# Shaping a minibinder for a staphylococcal UPF0302 protein

The target is a UPF0302 domain-containing protein from Staphylococcus, and the sequence used here may be just one domain of it. The site of interest is a mostly helical surface that mixes aromatic, aliphatic and polar side chains.

Target sequence: MFEETLDYAKKSFIEYLLFRYPFKSRISVWILNYLKSDRDFLNHIHFVDQIVPGHPTLEMSISHSSQHAIRYTDNNVTLIDSNAIFNTILQNDCHVDIKIHFPNSKYRDQRLDHLLLYQLLNAHHDKGYLHDVYDIEISQSVKRYLIHYLKSQIDLTLMMNEKQQFQYFSKLLNTIQFKEYE

The starting design is a 72-residue minibinder that cannot be placed on the target with any confidence.

Starting sequence: MRFKRNLNEEEKFIVSIKGMSIGFFVEGLEYFKKNLSKKRLKKTLRKILKDVRSLGPDHAEKAYWAKKYLKE

In silico complex, binder last:
């Protein structure tokens, strides 16, 4: 059970990232420090494991990754110039996804997986984020807890007549259960 | 959506100062010391000091380091 708000969890995660990993670009470090400074900025970002087509996405690479140091994509527009990217982030009133590229594609950061799961459990998320469930490392005991928790949340959404939240939690539960049978 | 002008490298650093630890802040000052002309560095440090002071006493150590670099 998380006692902190999601925006505080994102701030703590950004602090962890900045201490844990060297980034390829200084601009990535400066953007992350900017984003963590304000609750409103934190509320407009969403970390992803898998890039969601159609979502504005800011990609940042850890040192030794083969990917671009920093890249921003929105629809058919791709920016790699740091000035254009910063300007876009400063002007952005919409949500932006953040993808971190680690040097090894099979590497899983446990703190990131924890944040991804916390984000997925919030009722306001786009169904496009559900693909992240497939690669998150979840123990059997955590899986059993999540199934129980989600069934409770589904019942609550029915009692509260929250149709969109009901549909989201139902799809999340089905995705977790399907992962179990593979 | 409101247009904002493009920021130069010093301005990108400046908008990021509020979120920085002292370690990242001093690292940035050292980077500018090595990479900016003496005139441009002095201008940048004065702007940094002014902005850090407006952030309040929680950022006093940043103000101390900016003053230290400015006096060099």
């Amino acid at each position: 059970m998380f006692e902190e708000t999601l925006d505080y969890a994102k701030k703590s995660f950004i602090e962890y990232l900045l201490f844990r990993y060297p980034f390829k670009s200084r601009i990535s470090v400066w953007i992350l420090n900017y984003l963590k400074s304000d609750r409103d900025f934190l509320n407009h970002i969403h970390f992803v494991d898998q890039i969601v087509p159609g979502h504005p996405t800011l990609e940042m690479s850890i040192s030794h990754s083969s990917q671009h140091a920093i890249r921003y994509t929105d629809n058919n527009v791709t920016l790699i110039d740091s000035n254009a990217i910063f300007n876009t982030i400063l002007q952005n009133d919409c949500h932006v996804d953040i993808k971190i590229h680690f040097p090894n594609s099979k590497y899983r950061d446990q703190r990131l997986d924890h944040l991804l799961l916390y984000q997925l459990l919030n009722a306001h998320h786009d169904k496009g984020y559900l693909h992240d469930v497939y690669d998150i490392e979840i123990s059997q005991s955590v899986k059993r807890y999540l199934i129980h928790y989600l069934k409770s949340q589904i019942d609550l959404t029915l009692m509260m007549n929250e149709k969109q939240q009901f549909q989201y939690f139902s799809k999340l539960l089905n995705t977790i259960q399907f992962k179990e049978y593979e | 959506m409101r247009f904002k002008r493009n920021l130069n490298e010093e301005e990108k650093f400046i908008v990021s100062i509020k979120g920085m630890s002292i370690g990242f802040f001093v690292e940035g000052l050292e980077y500018f010391k090595k990479n900016l002309s003496k005139k441009r560095l002095k201008k940048t440090l004065r702007k940094i000091l002014k902005d850090v002071r407006s952030l309040g006493p929680d950022h006093a150590e940043k103000a101390y380091w900016a003053k230290k670099y400015l006096k060099e």

Every structure and binding outcome below comes from computational prediction, with nothing measured in the lab. Each design applies one or more swaps to the running best and is compared with it.

## 1. Lys4Arg/Ser16Tyr

The binder with Lys4Arg/Ser16Tyr is a weaker predicted hit than the starting design. One swap keeps a positive charge in a loop, and the other puts a large ring in helix 1. Neither version settles into a reliable pose, so contacts cannot explain the difference. The start remains the running best.

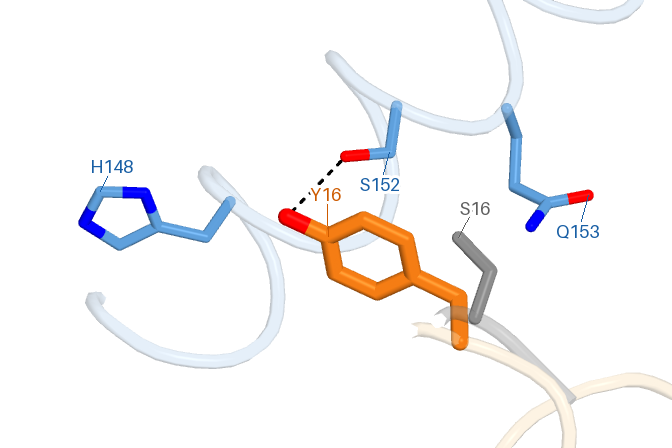
Ser16Tyr near target His148, Ser152 and Gln153, with the old binder laid onto the new pose, the old side chain gray, the new one orange and target residues blue. Only one of the repeated predictions is pictured each time, with dashes for its possible hydrogen bonds; the text follows the consensus of the predictions, so the two can differ.

## 2. Phe24Tyr/Val52Ala

The Phe24Tyr/Val52Ala variant's engagement with the target is predicted to intensify. A credible pose emerges, in which Tyr24 in helix 2 rests against target Leu18 and Val29 and hydrogen-bonds to the Leu18 backbone. Ala52, in helix 3, makes no lasting contact with the target.

The hydrogen bond is a tempting explanation, but the alanine could matter through the binder's own fold. Both swaps carry forward.

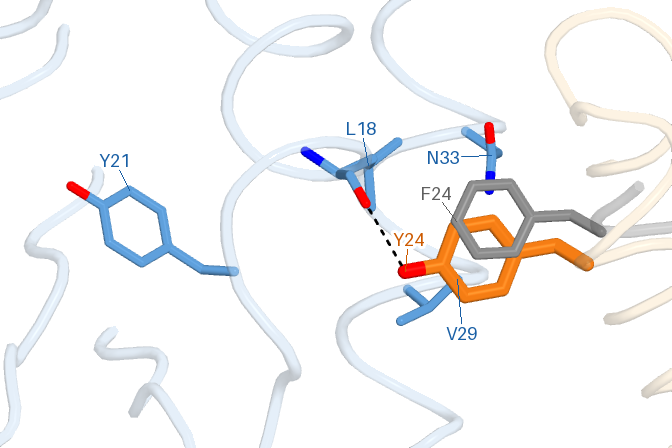
Phe24Tyr beside target Leu18, Tyr21, Val29 and Asn33.

## 3. Phe13Leu

Against the target, the Phe13Leu variant is predicted to perform far worse than the running best. Phe13 in helix 1 lies against target Trp30, and with leucine the pose becomes uncertain. Since leucine is also hydrophobic, this lone swap suggests that the ring's size or flat shape matters beside the tryptophan. Phe13 stays.

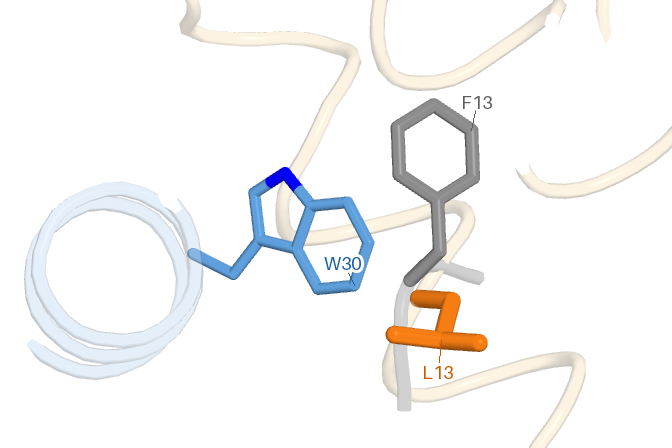
Phe13Leu next to target Trp30.

## 4. Tyr24Phe/Tyr69Phe

For the Tyr24Phe/Tyr69Phe variant, the predicted binding affinity declines. Phe24 still meets target Leu18 and Val29 but lacks the hydroxyl for the hydrogen bond. Position 69, in helix 4, stays out of the interface.

Elsewhere, binder Arg2 loses its salt bridge to target Asp93, and binder Arg5 its backbone hydrogen bond to target Gln91. Binder Asn6, Val15 and Met20 gain contacts with target Asn87, Phe86 and Trp30, respectively. No single cause stands out, and both swaps are dropped.

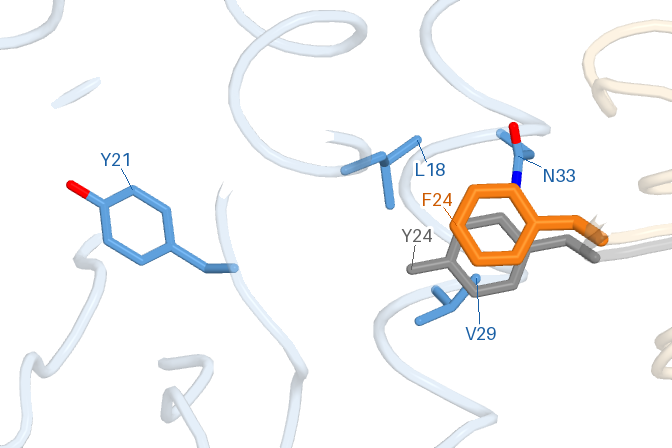
Tyr24Phe among target Leu18, Tyr21, Val29 and Asn33.

## 5. Lys12Leu

The binder with Lys12Leu is a far stronger predicted hit than the running best. In helix 1, Lys12 lies along target Trp30, Asn83 and Phe86 and hydrogen-bonds to Asn87. Leucine keeps only the Asn83 and Phe86 contacts. Binder Val15 now reaches target Leu90, while binder Arg5 loses its bond to target Gln91.

A compact hydrophobic side chain probably suits the surface around target Phe86 better than a charge that must be partly pulled out of water. Leu12 carries forward.

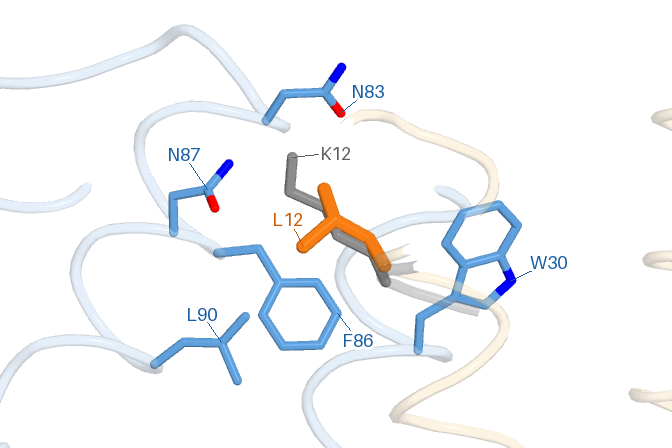
Lys12Leu with target Trp30, Asn83, Phe86, Asn87 and Leu90.

## 6. Ser16Ala

The Ser16Ala variant's engagement is expected to remain steady. Ser16 in helix 1 touches target Trp30 and hydrogen-bonds to its backbone. Alanine keeps the packing without the bond, and binder Met20 also reaches that tryptophan. The hydroxyl seems dispensable, or its loss is offset. The running best is unchanged.

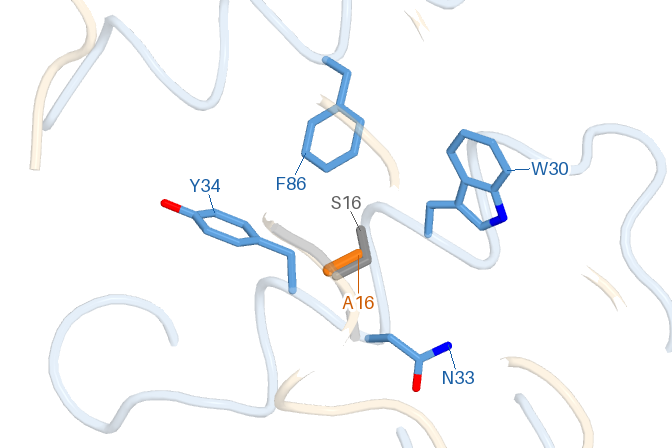
Ser16Ala near target Trp30, Asn33, Tyr34 and Phe86.

## 7. Glu9Arg/Phe13Asp

Against the target, Glu9Arg/Phe13Asp is predicted to perform far worse than the running best. Both original helix 1 residues lean on target Trp30, and the variant has no dependable pose. Trading a ring for a small carboxylate plausibly removes important packing, though the charge reversal at position 9 may contribute. Neither swap is kept.

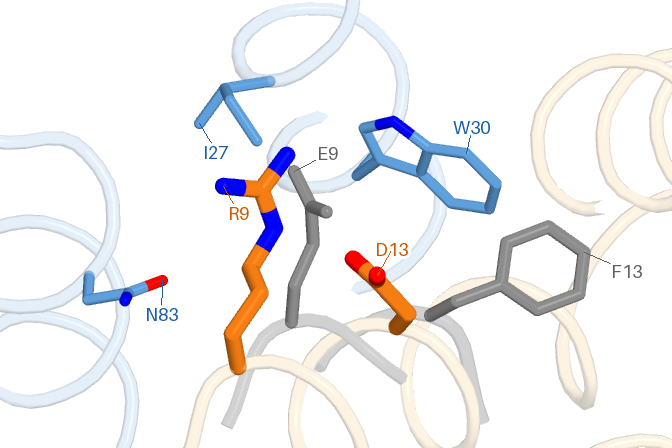
Glu9Arg/Phe13Asp with target Ile27, Trp30 and Asn83.

## 8. Phe13Leu/Tyr24Trp

For Phe13Leu/Tyr24Trp, the computed affinity declines. Leu13 holds its contact with target Trp30 this time, and binder Met20 joins it. Trp24 covers target Leu18 and Val29 but loses tyrosine's hydrogen bond.

The drop is milder than with Phe13Leu alone, perhaps because binder Leu12 now supports the pose, although Trp24 muddies the comparison. Both swaps are discarded.

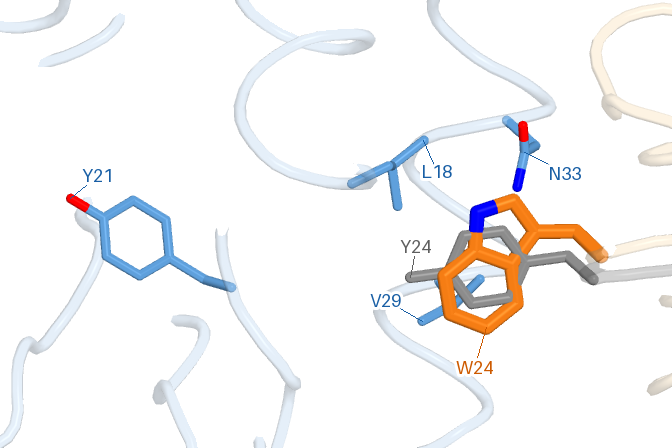
Tyr24Trp beside target Leu18, Tyr21, Val29 and Asn33.

## 9. Ser16His/Ser21Leu

The binder with Ser16His/Ser21Leu is a far weaker predicted hit than the running best. Beforehand, Ser16 sits against target Trp30 and loop residue Ser21 just grazes target Asn33. Afterward, the binder cannot be reliably placed.

Position 16 may have little room: alanine is tolerated, while histidine and tyrosine both appear in poorer designs. Each of those carries another swap, so crowding remains an inference. Both serines stay.

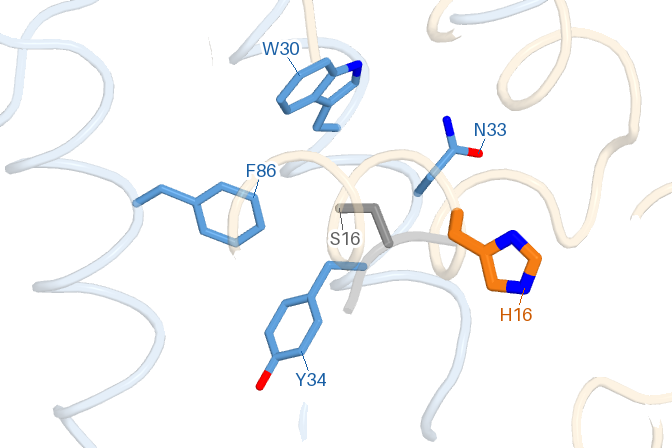
Ser16His, with the variant laid onto the earlier pose, near target Trp30, Asn33, Tyr34 and Phe86.

## 10. Phe13Met/Met20Arg

The Phe13Met/Met20Arg variant's predicted engagement fades sharply. The original Phe13 meets target Trp30 and loop residue Met20 meets target Asn33, but no trustworthy pose survives the swaps. Flexible methionine may be a poor substitute for a ring, and arginine may bring charge into a snug spot. Neither is adopted.

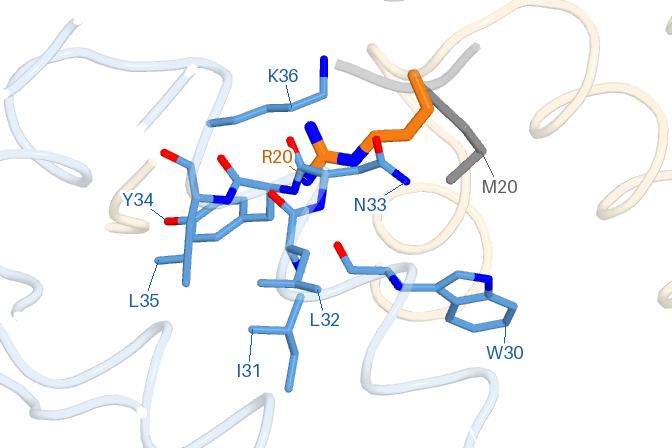
Met20Arg, with the variant laid onto the earlier pose, alongside target residues Trp30 through Lys36.

## 11. Tyr24Phe/Glu72Gln

Against the target, Tyr24Phe/Glu72Gln is predicted to perform better than the running best. Phe24 keeps its contacts with target Leu18 and Val29 and gives up the hydrogen bond. Gln72 removes a negative charge at the binder's tail without engaging the target. Binder Met20 gains contact with target Trp30, and binder Tyr31 hydrogen-bonds to target Arg26.

Tyr24Phe also appears in the poorer design 4, so the background or the accompanying swap probably matters, and the hydroxyl looks unnecessary here. Both swaps carry forward.

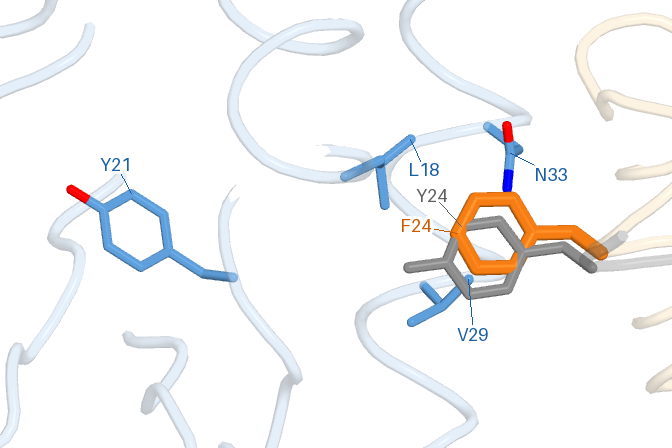
Tyr24Phe with target Leu18, Tyr21, Val29 and Asn33.

## 12. Arg2Lys/Phe13Ala

For Arg2Lys/Phe13Ala, the modelled affinity declines steeply. Lys2 fails to maintain arginine's salt bridge to target Asp93, and Ala13 loses hold of target Trp30. The binder shifts, breaking the hydrogen bond from its Asn6 to target Gln91. Given design 3, the missing ring is the likelier culprit. The running best stands.

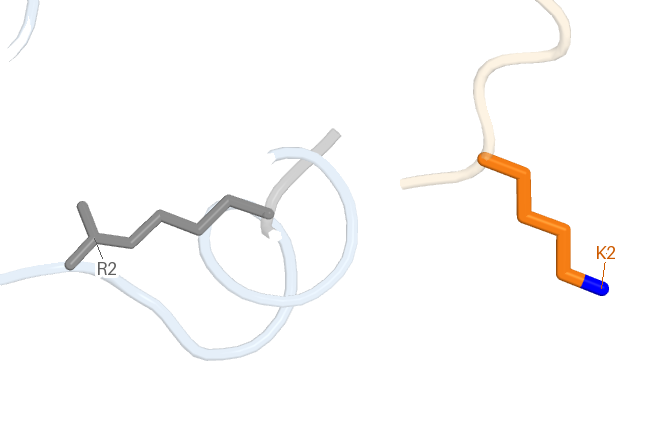
Arg2Lys, with the old binder laid onto the new pose and no target residue close enough to draw.

## 13. Asn6Lys/Leu7Glu

The binder with Asn6Lys/Leu7Glu is a much weaker predicted hit than the running best. In the loop before helix 1, Asn6 touches target Asn87 and hydrogen-bonds to Gln91. Binder Leu7 rests on target Leu90 and bonds through its backbone to Asn87. After the swaps, Lys6 merely brushes target Asn83 and Glu7 is disengaged.

The binder moves, making some new contacts but losing its Arg2 salt bridge and part of the packing by its Leu12 and Val15. Charged side chains seem a poor match for this neutral patch, and both are dropped.

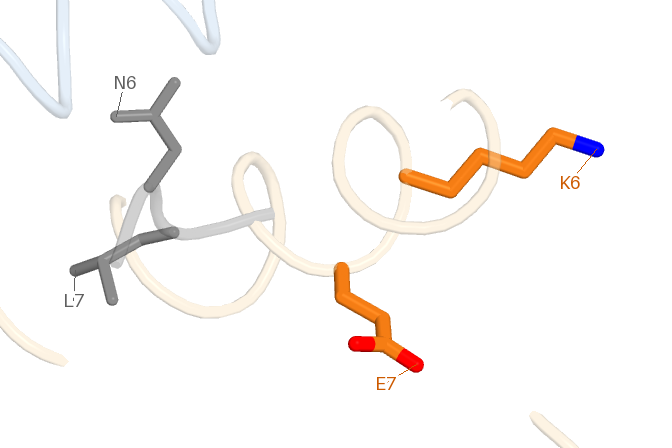
Asn6Lys/Leu7Glu, with the old binder laid onto the new pose and no target residue near enough to show.

## 14. Arg2Ala

The Arg2Ala variant's engagement is predicted to remain steady. Shortening this loop residue removes the salt bridge to target Asp93 at no evident cost, perhaps because water competes well for both charges. That strengthens the case against Phe13Ala in design 12. The running best keeps Arg2.

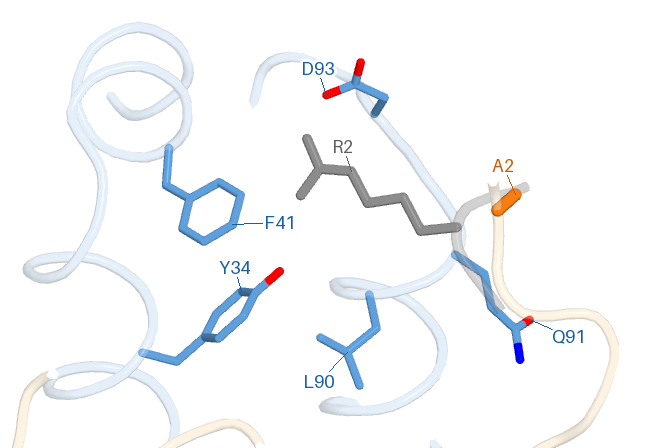
Arg2Ala near target Tyr34, Phe41, Leu90, Gln91 and Asp93.

## 15. Phe24Asp/Ser37Pro

Against the target, Phe24Asp/Ser37Pro is expected to perform on par with the running best. Asp24 loses target Leu18, keeps Val29 and gains a hydrogen bond to Asn33, so a polar interaction may compensate for the lost ring. Binder position 37, in a loop, has no persistent target contact either way. Neither swap is retained.

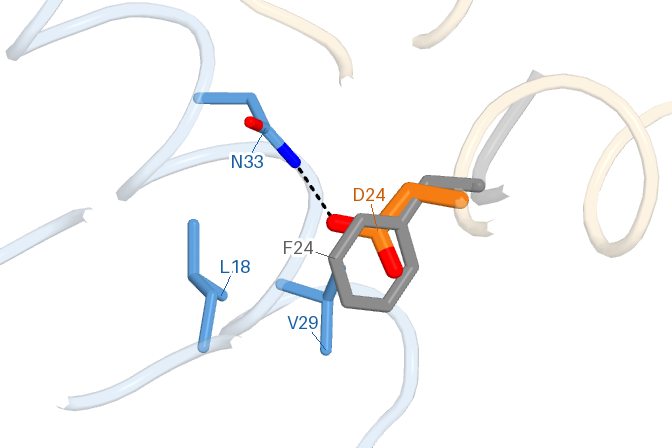
Phe24Asp beside target Leu18, Val29 and Asn33.

## 16. Phe3Leu/Leu12Phe

For Phe3Leu/Leu12Phe, the predicted affinity falls sharply. Loop position 3 still touches target Leu90. Phe12 leaves target Asn83 and spreads across Trp30, Ile31, Tyr34, Phe86 and Leu90, while binder Val15 loses target Leu90 and the Arg2 salt bridge disappears.

Touching more of the target need not mean fitting it better. The larger ring may disturb how helix 1 sits, though its effect is not isolated. Both swaps are rejected.

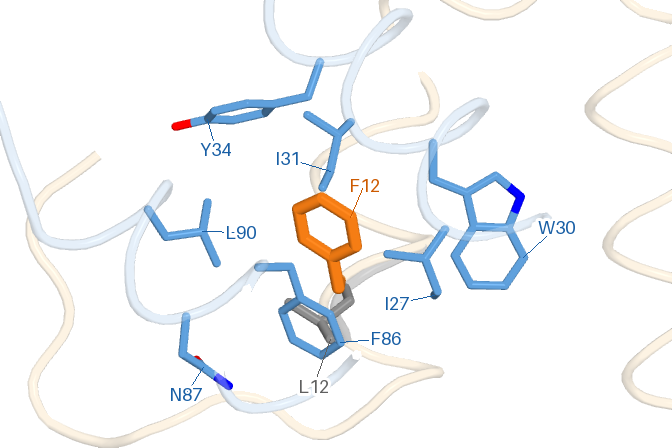
Leu12Phe among target Ile27, Trp30, Ile31, Tyr34, Phe86, Asn87 and Leu90.

## 17. Val15Tyr/Lys18Gly

The binder with Val15Tyr/Lys18Gly is a weaker predicted hit than the running best. Tyr15 meets target Tyr34 and Leu90 as valine does, while Gly18 gives up lysine's contact with target Ser37. Binder Arg2, Leu7 and Tyr31 lose interactions with target Asp93, Leu90 and Arg26, respectively. Extra bulk could nudge helix 1, and glycine could loosen it. Neither swap carries forward.

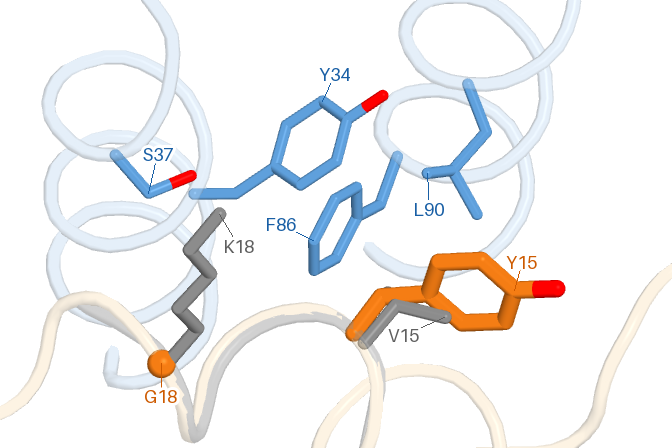
Val15Tyr/Lys18Gly with target Tyr34, Ser37, Phe86 and Leu90.

## 18. Phe3Asp/Phe32Ile

The Phe3Asp/Phe32Ile variant's computed engagement holds steady. Position 3 leaves target Leu90 and only skims Gln91, while position 32, in helix 2, loses target Trp30. Both rings appear to be peripheral despite their contacts. The running best is unchanged.

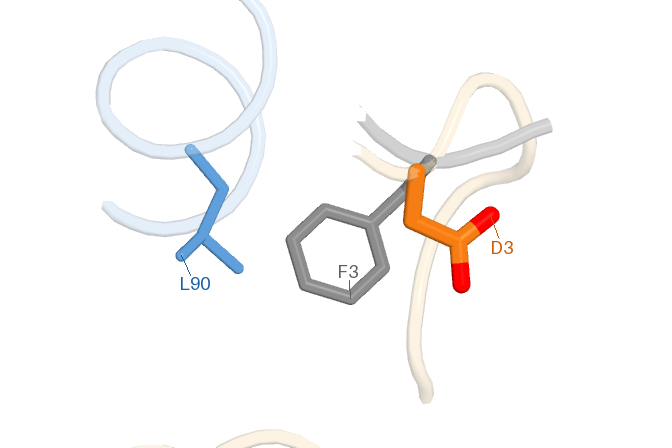
Phe3Asp near target Leu90.

## What this target wants

The best design overall is design 11, which has a confidently modelled interface and is predicted to bind far better than the start. It differs by Lys12Leu/Val52Ala/Glu72Gln, with position 24 back at phenylalanine. Only Lys12Leu has a benefit shown on its own.

Final sequence: MRFKRNLNEEELFIVSIKGMSIGFFVEGLEYFKKNLSKKRLKKTLRKILKDARSLGPDHAEKAYWAKKYLKQ

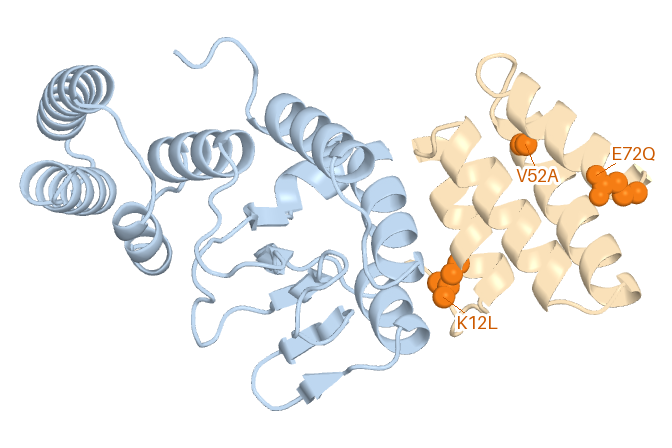
The final complex, with the target pale blue, the binder pale orange and the side chains that differ from the start as orange spheres.

The predictions favor a binder whose helix 1 lays well-fitted hydrophobic side chains against target Trp30, Phe86 and Leu90. The clearest preferences are leucine at position 12 and phenylalanine at 13, where every replacement tried comes with a decline. More tentatively, they favor compact valine at 15 and a small serine or alanine at 16.

In the preceding loop, they favor neutral, polar Asn6 and hydrophobic Leu7, facing target Asn87, Leu90 and Gln91. Binder Met20 and Tyr31 add packing around target Trp30, and the backbone of binder Gly19 bonds to target Lys36, though none is tested alone. Position 24 appears to accept either a ring or a hydrogen-bonding aspartate, while binder Arg2, Phe3 and Phe32 look replaceable.

The predictions argue against losing the ring at 13 or restoring lysine at 12. On the evidence of paired swaps, they also discourage bulky rings at 12, 15 and 16, charges at 6, 7 and 20, and glycine at 18.